The target was a DUF7241 domain-containing protein from Methylobacterium sp. WL9.

Target sequence (residues unprefixed): MGTRNDRRHAAEICHERGWGVGTRLTGSDGFGTITIEITALGNEVMLARTVCQNGEPSAYGSDQPWRLSDRDWQTAS

Starting antibody Fv (heavy H:, light L:, each numbered sequentially): VH: QVHLQQSGAELMKPGASVKISCKATGYNIAYGYLEWVKQRPGHGLEWLGEINPSSGSTHYNEKFKGKATFTTDTSSNTAYMQLSSLTSEDSAVYYCSRFSDGLNVIYWGQGTSVTVSS VL: DIVMTQATPSIPVTPGESVSISCRSNKSLSDILASLLLYWFLQRPGQSPRLLIFRASERVSGVPDRFSGSGSGTAFTLRISRVEAADVGIYFCLQPSVESDTFGAGTKLELK

Folding the sequences together gives this model.
Amino acid sequence: MGTRNDRRHAAEICHERGWGVGTRLTGSDGFGTITIEITALGNEVMLARTVCQNGEPSAYGSDQPWRLSDRDWQTAS
Amino acid sequence: QVHLQQSGAELMKPGASVKISCKATGYNIAYGYLEWVKQRPGHGLEWLGEINPSSGSTHYNEKFKGKATFTTDTSSNTAYMQLSSLTSEDSAVYYCSRFSDGLNVIYWGQGTSVTVSS
Amino acid sequence: DIVMTQATPSIPVTPGESVSISCRSNKSLSDILASLLLYWFLQRPGQSPRLLIFRASERVSGVPDRFSGSGSGTAFTLRISRVEAADVGIYFCLQPSVESDTFGAGTKLELK
């Protein structure tokens, strides 16, 4: 029952929460906080890049798919 | 520095149950999903399902529902998979695995061989 | 459910040759971004799988540039140029979905 709710399309979560391209989200990475910015939305998949990790600005790599059901993501600022 | 250490090989009789452990170091298992994968010759890699340790939520591949049960102990940073009612079809190597945040790196345990004697 | 097909179970190869390994999905994805969610793994004898390529074409750090991935939607290819002895093993593709993570059956690369 609850097991299938944790495998939601990230884009569906974004739609429900009003998150779009340019939205920044903060969540825990186990050591502190990580901030990502949504760079693309499809029907199912959301791509984002890491913009800040544990208080330090980040410019790591290209944007990547993220699962938004894995932790309590919240809008930054 | 992320490492997944699995428990040792198991030699089991049909009808028994077995519980395999997967201890993580280098990250906190409460953050992200941990997956289990079965490998038999000729069957490739079969995804058994996943657990979100922070909530305890599980999602099983329908083929293995009722066969496999996932749990975690976040205080010991360890995940577990139990296989019940063992048959020869359950003889395989079982892996735990984890995607990194951003889904661009996957860490695998070393595998646990389960052999069910017929 | 998605089924990932690797039509060629084994490819014998001589060091220095180039080889292509195919992976095909039975389900066309309606989401163009989802068509990029394909991963390639190498499993060397006696070892766990190791990720080589993510997002169909992105190499993991430390993977040589002689490995390249291409494709989208239903058809994907891993190309290995100038094959070396260390490249021996079984190559798996993986496409995650909402329902499950689906692996191909593998393509074994062997030295002749």

All structures and outcomes here were computed by a structural model and remain experimentally unverified.

## Variant 1

H:Asn104→Gln replaced a CDR-H3 hydrogen-bond partner of Gln64, and L:Ala34→Leu a CDR-L1 residue grazing Glu44 and Val45. The model predicted parity in affinity with the starting design, which stayed the incumbent. H:Gln104 kept only packing with Gln64, while L:Leu34 met Val45, possibly offsetting the lost bond.

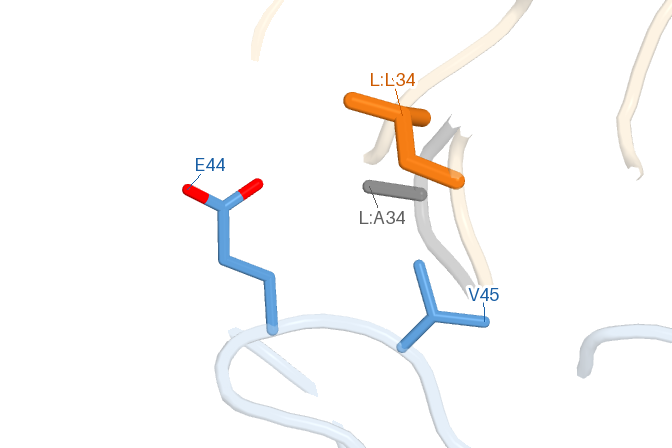
L:Ala34→Leu beside Glu44 and Val45, with old side chains gray, new ones orange and target residues blue. These views use one predicted model apiece and draw its polar contacts as dashes; the text goes by what most predictions agree on, which may be fewer bonds.

## Variant 2

H:Tyr33→Phe removed the hydroxyl from a CDR-H1 residue bonded to Ser69's backbone. L:Asp31→Tyr replaced a residue hydrogen-bonded to the backbone of Asn43, Glu44 and Val45. Together they brought a predicted decline in binding. No reliable pose emerged, so lost backbone bonds were only a tentative explanation.

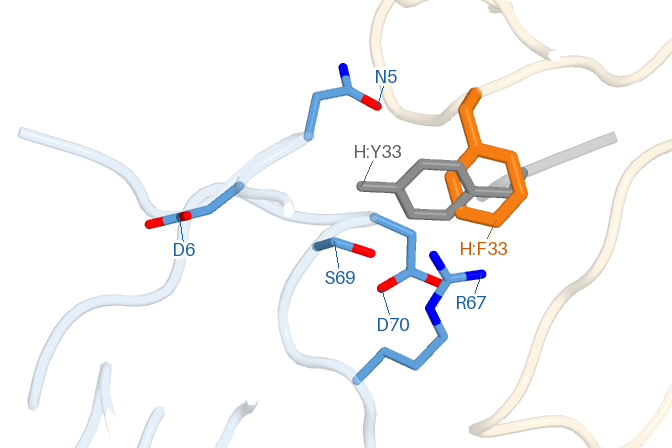
H:Tyr33→Phe near Arg67, Ser69 and Asp70.

## Variant 3

H:Gly102→Arg and H:Leu103→Phe altered CDR-H3, where glycine brushed Gln64 through Trp66 and leucine lay against Pro65 and Arg67. The mutant looked like an improvement in the model and became the incumbent.

The pose shifted. H:Arg102 formed a salt bridge with Asp29, hydrogen-bonded to Gln53 and Gly32's backbone, and packed against Phe31 and Ile34. H:Phe103 and H:Val2 also met Phe31. Pairing the acid while covering its hydrophobic neighbors probably helped, though neither mutation was tested alone.

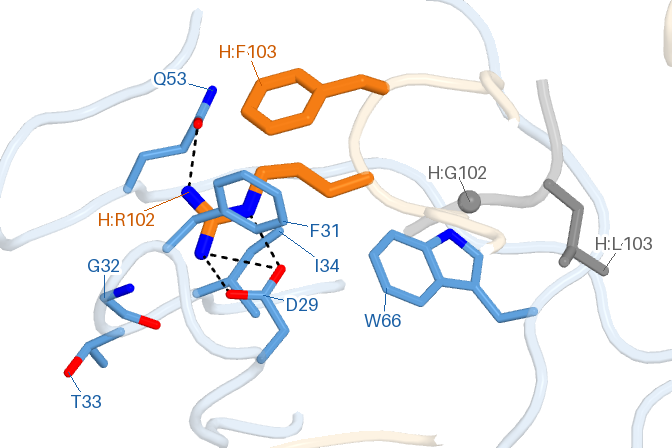
H:Gly102→Arg and H:Leu103→Phe with Asp29, Phe31, Ile34 and Gln53.

## Variant 4

H:Tyr31→Gly removed a CDR-H1 ring resting on Ser28, Asp29 and Gly30, while H:Ser100→Tyr enlarged a residue skimming Phe31. Predicted affinity fell relative to the incumbent. H:Gly31's backbone bonded to Arg71, but H:Tyr100 found no stable partner, and contacts with Arg4 and Arg7 disappeared. The added bulk may have disturbed CDR-H3.

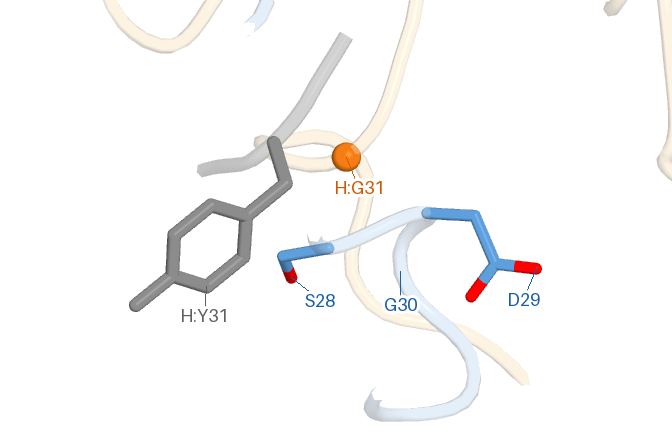
H:Tyr31→Gly beside Ser28, Asp29 and Gly30.

## Variant 5

H:Phe103→Trp and H:Asn104→Thr changed the residues touching Phe31 and bonding to Gln64, respectively. The result was a decline in predicted binding. In a shifted pose, H:Trp103 lay against Arg67 and H:Thr104 merely packed on Gln64. Losing the Phe31 contact or the hydrogen bond could have contributed.

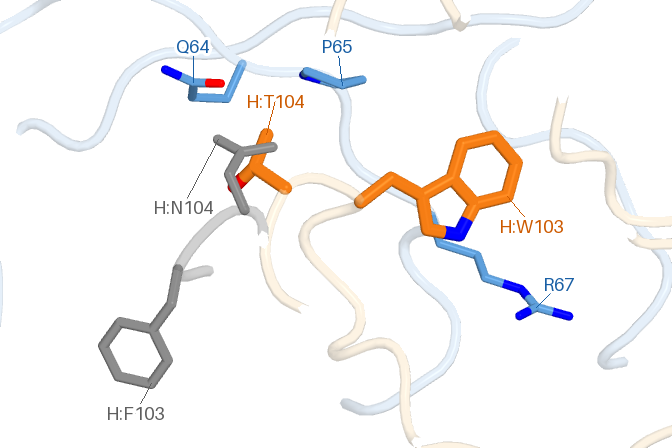
H:Phe103→Trp and H:Asn104→Thr near Gln64 and Arg67, with the old binder superposed on the new pose.

## Variant 6

H:Asn28→Asp and L:Ser97→Leu changed residues whose backbones bonded to Gly30 and Asn5, respectively. Computationally, this looked like a wash, and the incumbent stayed. H:Asp28 kept its bond, as suited a main-chain interaction. L:Leu97 reached Pro65 and Arg67, while Arg7 swapped salt-bridge partners, suggesting an even trade.

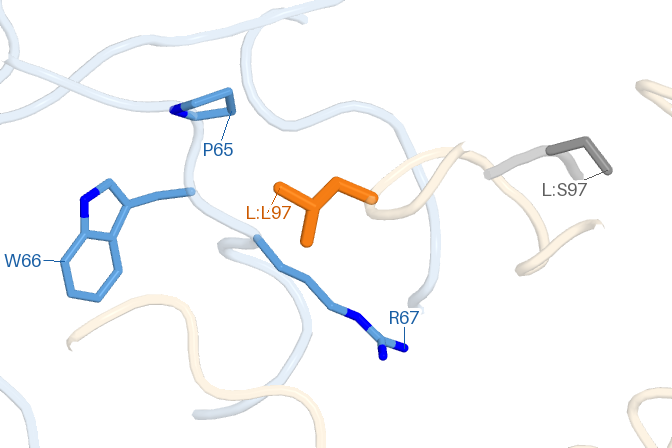
L:Ser97→Leu near Pro65 and Arg67, with the old binder superposed on the new pose.

## Variant 7

H:Asn104→Tyr replaced the Gln64 partner, and L:Arg55→Asn replaced the CDR-L2 residue salt-bridged and hydrogen-bonded to Asp63. The model showed a loss in affinity against the incumbent. Both new residues packed on Pro65, and the shifted pose lost contacts with Gly30. That packing apparently could not replace the polar bonds.

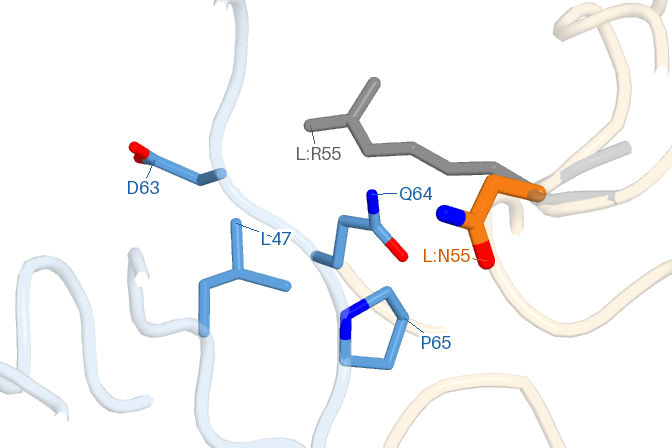
L:Arg55→Asn near Asp63, Gln64 and Pro65.

## Variant 8

H:Tyr31→Gly again removed the ring from Ser28 through Gly30, now alongside L:Glu58→Asp at a CDR-L2 position lacking stable contact. Predicted binding improved, making this the incumbent.

H:Gly31's backbone again bonded to Arg71, and L:Asp58 just reached Ser62. These modest contacts did not clearly explain the gain. The ring was evidently dispensable, pointing to H:Ser100→Tyr as the likelier liability in variant 4.

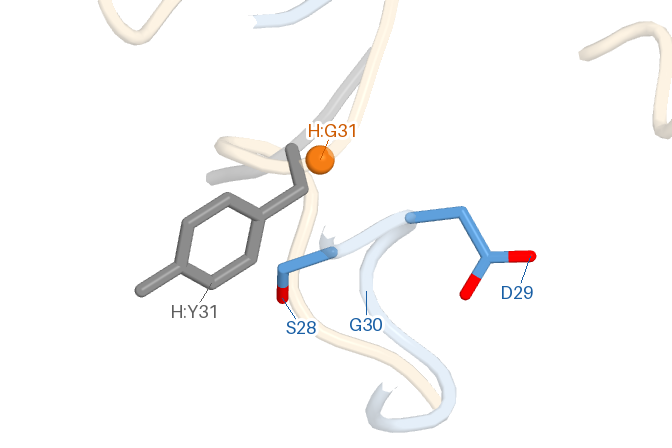
H:Tyr31→Gly with Ser28, Asp29 and Gly30.

## Variant 9

H:Gly26→Pro changed a residue grazing Phe31. H:Asp101→Gly removed a CDR-H3 acid that paired with Arg7, packed on Trp66 and hydrogen-bonded to Gln64 and Arg67's backbone. The mutant looked like a large step backward in the model. H:Pro26 met Phe31, but H:Gly101 scarcely touched the target and the pose moved. Losing the acid's network was a plausible cause, though proline could also have strained CDR-H1.

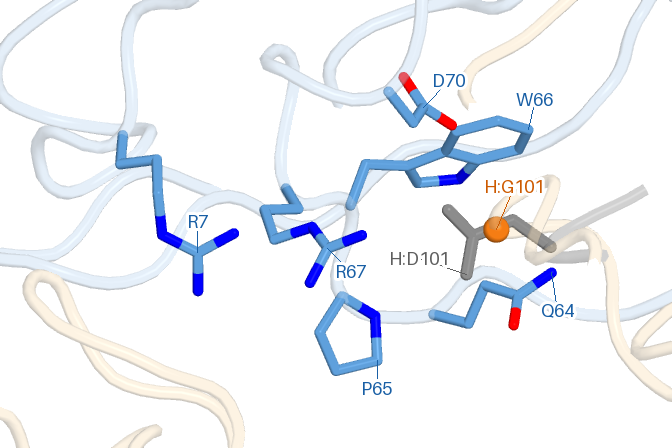
H:Asp101→Gly near Arg7, Gln64, Trp66 and Arg67.

## Variant 10

H:Asn52→Leu removed a CDR-H2 hydrogen bond to Asp70's backbone, while H:Asp101→Glu lengthened the Arg7 partner. Predicted affinity was about level with the incumbent, which was retained. H:Leu52 packed on Asp70. H:Glu101 kept Gln64 and Trp66 but lost the Arg7 and Arg67 bonds. Those bonds seemed negotiable, perhaps because the charge remained and H:His59 gained contacts with Thr3.

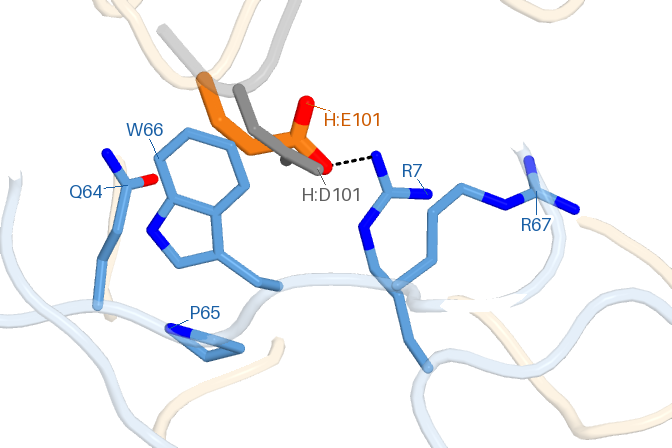
H:Asp101→Glu near Arg7, Gln64, Trp66 and Arg67.

## Variant 11

H:Asp101→Glu was paired with H:Arg102→Tyr, replacing the residue bonded to Asp29, Gly32, Thr33 and Gln53. Predicted binding declined sharply. In a shifted pose, H:Tyr102 packed on Ile34, Thr50 and Tyr60 and bonded to Gln53, but lacked the salt bridge and backbone bonds. Since H:Glu101 had been tolerated, losing arginine was the likelier cause.

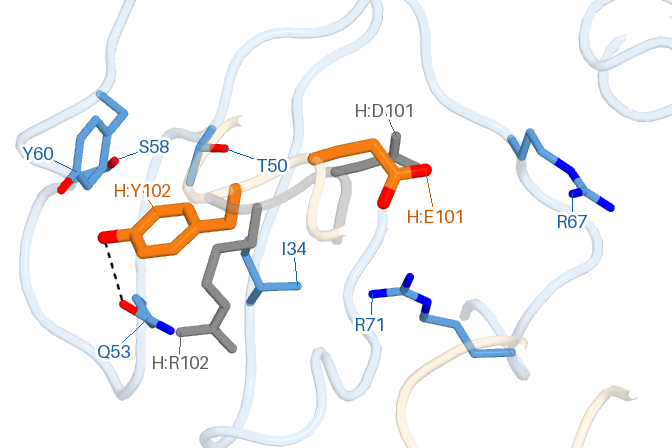
H:Arg102→Tyr and H:Asp101→Glu with Ile34, Gln53, Tyr60 and Arg67.

## Variant 12

H:Gly31→Arg added a side chain where the backbone bonded to Arg71, and H:His59→Thr shortened a CDR-H2 residue lying on Arg4. The model marked this as a major step backward. H:Arg31 paired with Asp72, but H:Thr59 hardly reached the target, and the pose shifted, losing contacts with Gly30 and Phe31. The new salt bridge apparently could not compensate.

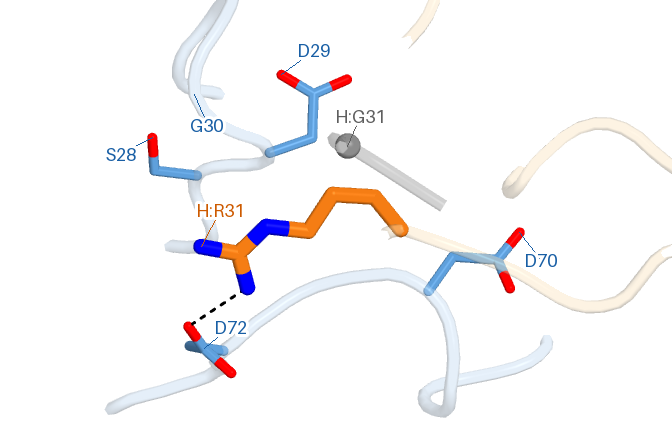
H:Gly31→Arg near Asp29 and Asp72.

## Variant 13

H:Gly31→Thr and H:Asp101→Thr changed the partners of Arg71 and Arg7, respectively. The binder showed a predicted loss in affinity relative to the incumbent. H:Thr31 bonded to the Asp29 and Gly30 backbone, and H:Thr101 kept Gln64 and Trp66. Removing negative charge near Arg7 and Arg67 may have outweighed the new bonds.

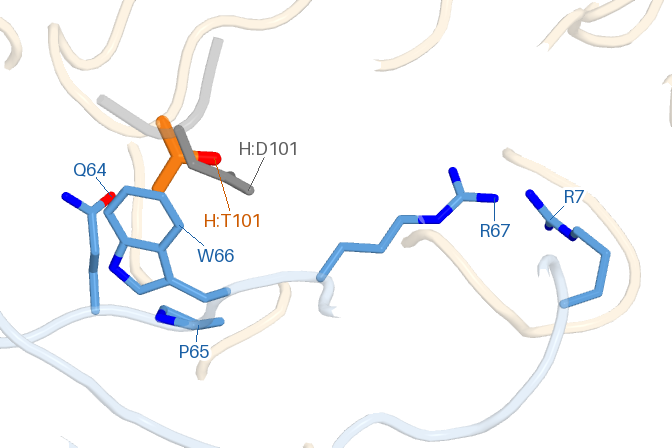
H:Asp101→Thr near Arg7, Gln64, Trp66 and Arg67.

## Variant 14

H:Phe99→Val shrank a residue packed against Arg7, and H:Arg102→Leu replaced the Asp29 partner. A steep decline in binding was predicted. H:Val99 made only glancing contacts, H:Leu102 settled on Gln64 and Trp66, and the shifted pose lost contacts with Gly30 and Phe31. This again suggested that arginine anchored the pose, though the smaller H:Val99 may have contributed.

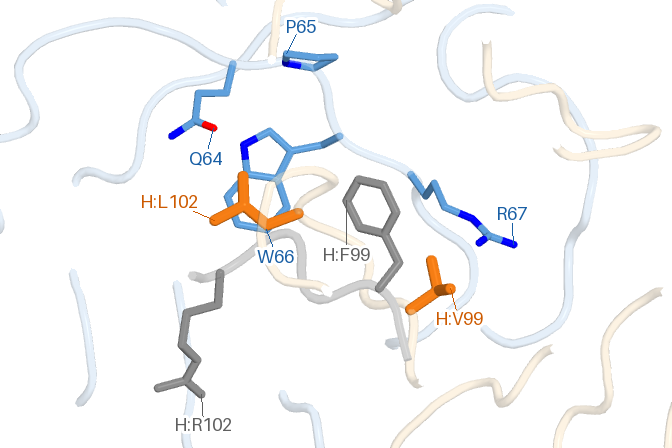
H:Arg102→Leu and H:Phe99→Val near Gln64, Trp66 and Arg67, with the old binder superposed on the new pose.

## Variant 15

H:Gly32→Glu added an acid at a CDR-H1 position brushing Asp70 and Arg71, while H:Asp101→Leu made the Arg7 partner hydrophobic. In the model, the mutant looked like a large step backward. H:Glu32 paired with Arg71, and H:Leu101 kept Gln64 and Trp66. Leucine probably suited its basic surroundings poorly, although glutamate near Asp70 could also have hurt.

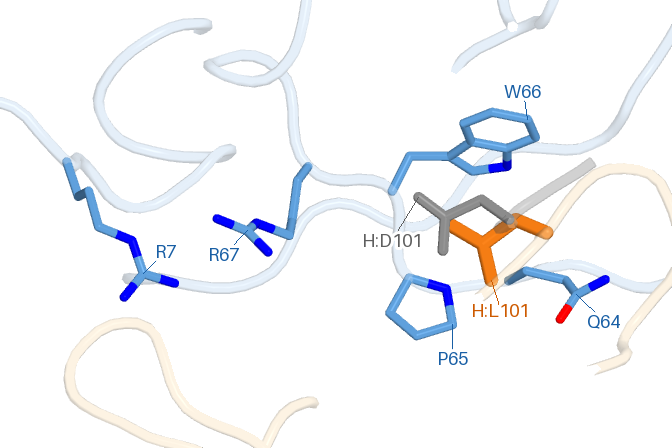
H:Asp101→Leu near Arg7, Gln64, Trp66 and Arg67.

## Variant 16

H:Tyr27→Phe altered a CDR-H1 ring resting on Gly30 and Phe31, and L:Ser100→Phe a CDR-L3 residue grazing Arg4. Predicted affinity matched the incumbent's closely, and neither was kept. H:Phe27 still touched Phe31, while L:Phe100 found no lasting contact. The tyrosine hydroxyl seemed unnecessary.

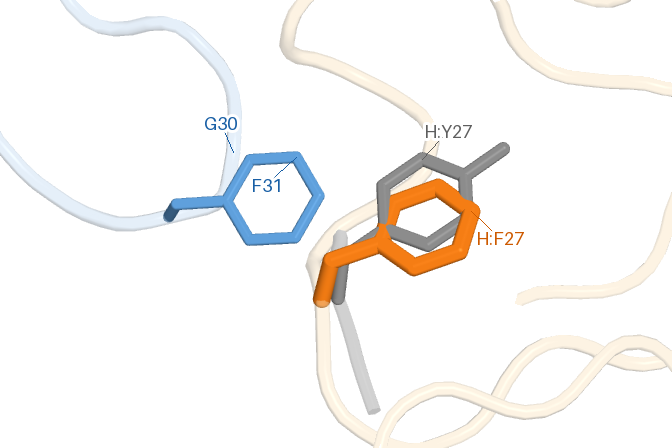
H:Tyr27→Phe beside Gly30 and Phe31.

## Variant 17

H:Tyr27→Val removed that ring, and L:Asp101→Trp replaced a CDR-L3 residue salt-bridged to Arg4. There was no clear shift in predicted binding, so the incumbent stood. H:Val27 covered both Gly30 and Phe31, suggesting a smaller hydrophobe sufficed. L:Trp101 had no stable partner, but new contacts with Arg7 and Glu44 may have offset those lost with Arg4.

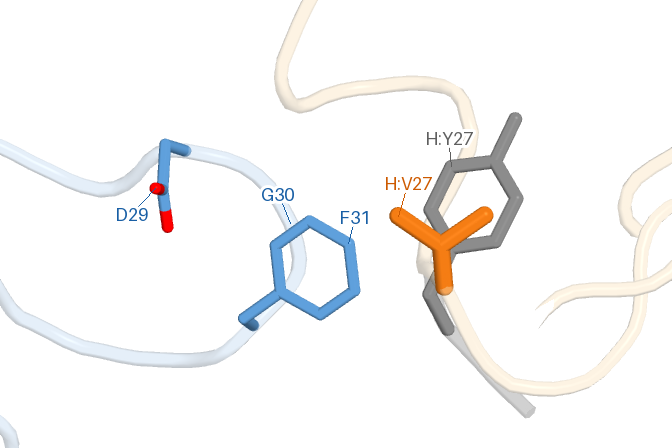
H:Tyr27→Val beside Gly30 and Phe31.

## The resulting design

Variant 8 was the best overall, carrying H:Tyr31→Gly, H:Gly102→Arg, H:Leu103→Phe and L:Glu58→Asp. Its predicted binding was far better than the starting design's, with a confidently modelled interface.

Final sequence: VH: QVHLQQSGAELMKPGASVKISCKATGYNIAGGYLEWVKQRPGHGLEWLGEINPSSGSTHYNEKFKGKATFTTDTSSNTAYMQLSSLTSEDSAVYYCSRFSDRFNVIYWGQGTSVTVSS VL: DIVMTQATPSIPVTPGESVSISCRSNKSLSDILASLLLYWFLQRPGQSPRLLIFRASDRVSGVPDRFSGSGSGTAFTLRISRVEAADVGIYFCLQPSVESDTFGAGTKLELK

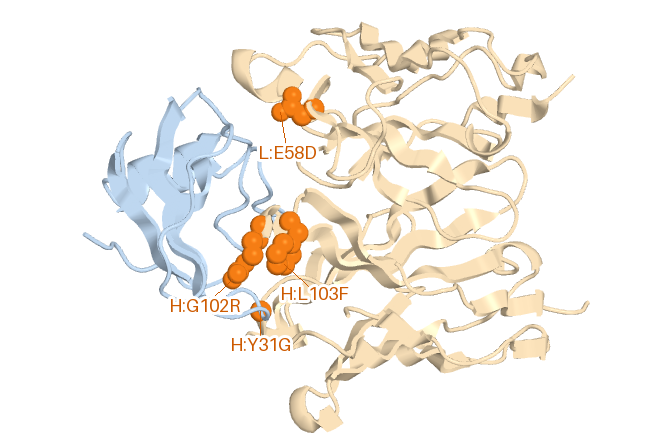
The final complex, with the target pale blue, the binder pale orange and mutated side chains as orange spheres.

## What the target favored

The predictions favored CDR-H3 as the core of the interface. H:Arg102 supplied the reach and charge to pair with Asp29 and bond to nearby backbone. Position H:101 favored an acid, Asp or Glu, near Arg7 and Arg67. Phe31 drew hydrophobic cover from H:Phe103, H:Val2, H:Tyr107 and position H:27, where Tyr, Phe and Val all served. Glycine sufficed at H:31.

Around that core, the best design kept H:Glu50 paired with Arg4 and Arg67, L:Arg55 with Asp63, L:Asp31 bonded to the Asn43–Val45 backbone, and L:Leu33 against Val45 and Leu47. Contacts with Arg4 appeared exchangeable.

The predictions argued against neutralizing H:101 or replacing H:Arg102, and more tentatively against bulk at H:100 or trading polar anchors for packing. Mutations always came in pairs, so these preferences remained inferences. New salt bridges to Arg71 or Asp72 did not rescue variants that gave up established contacts.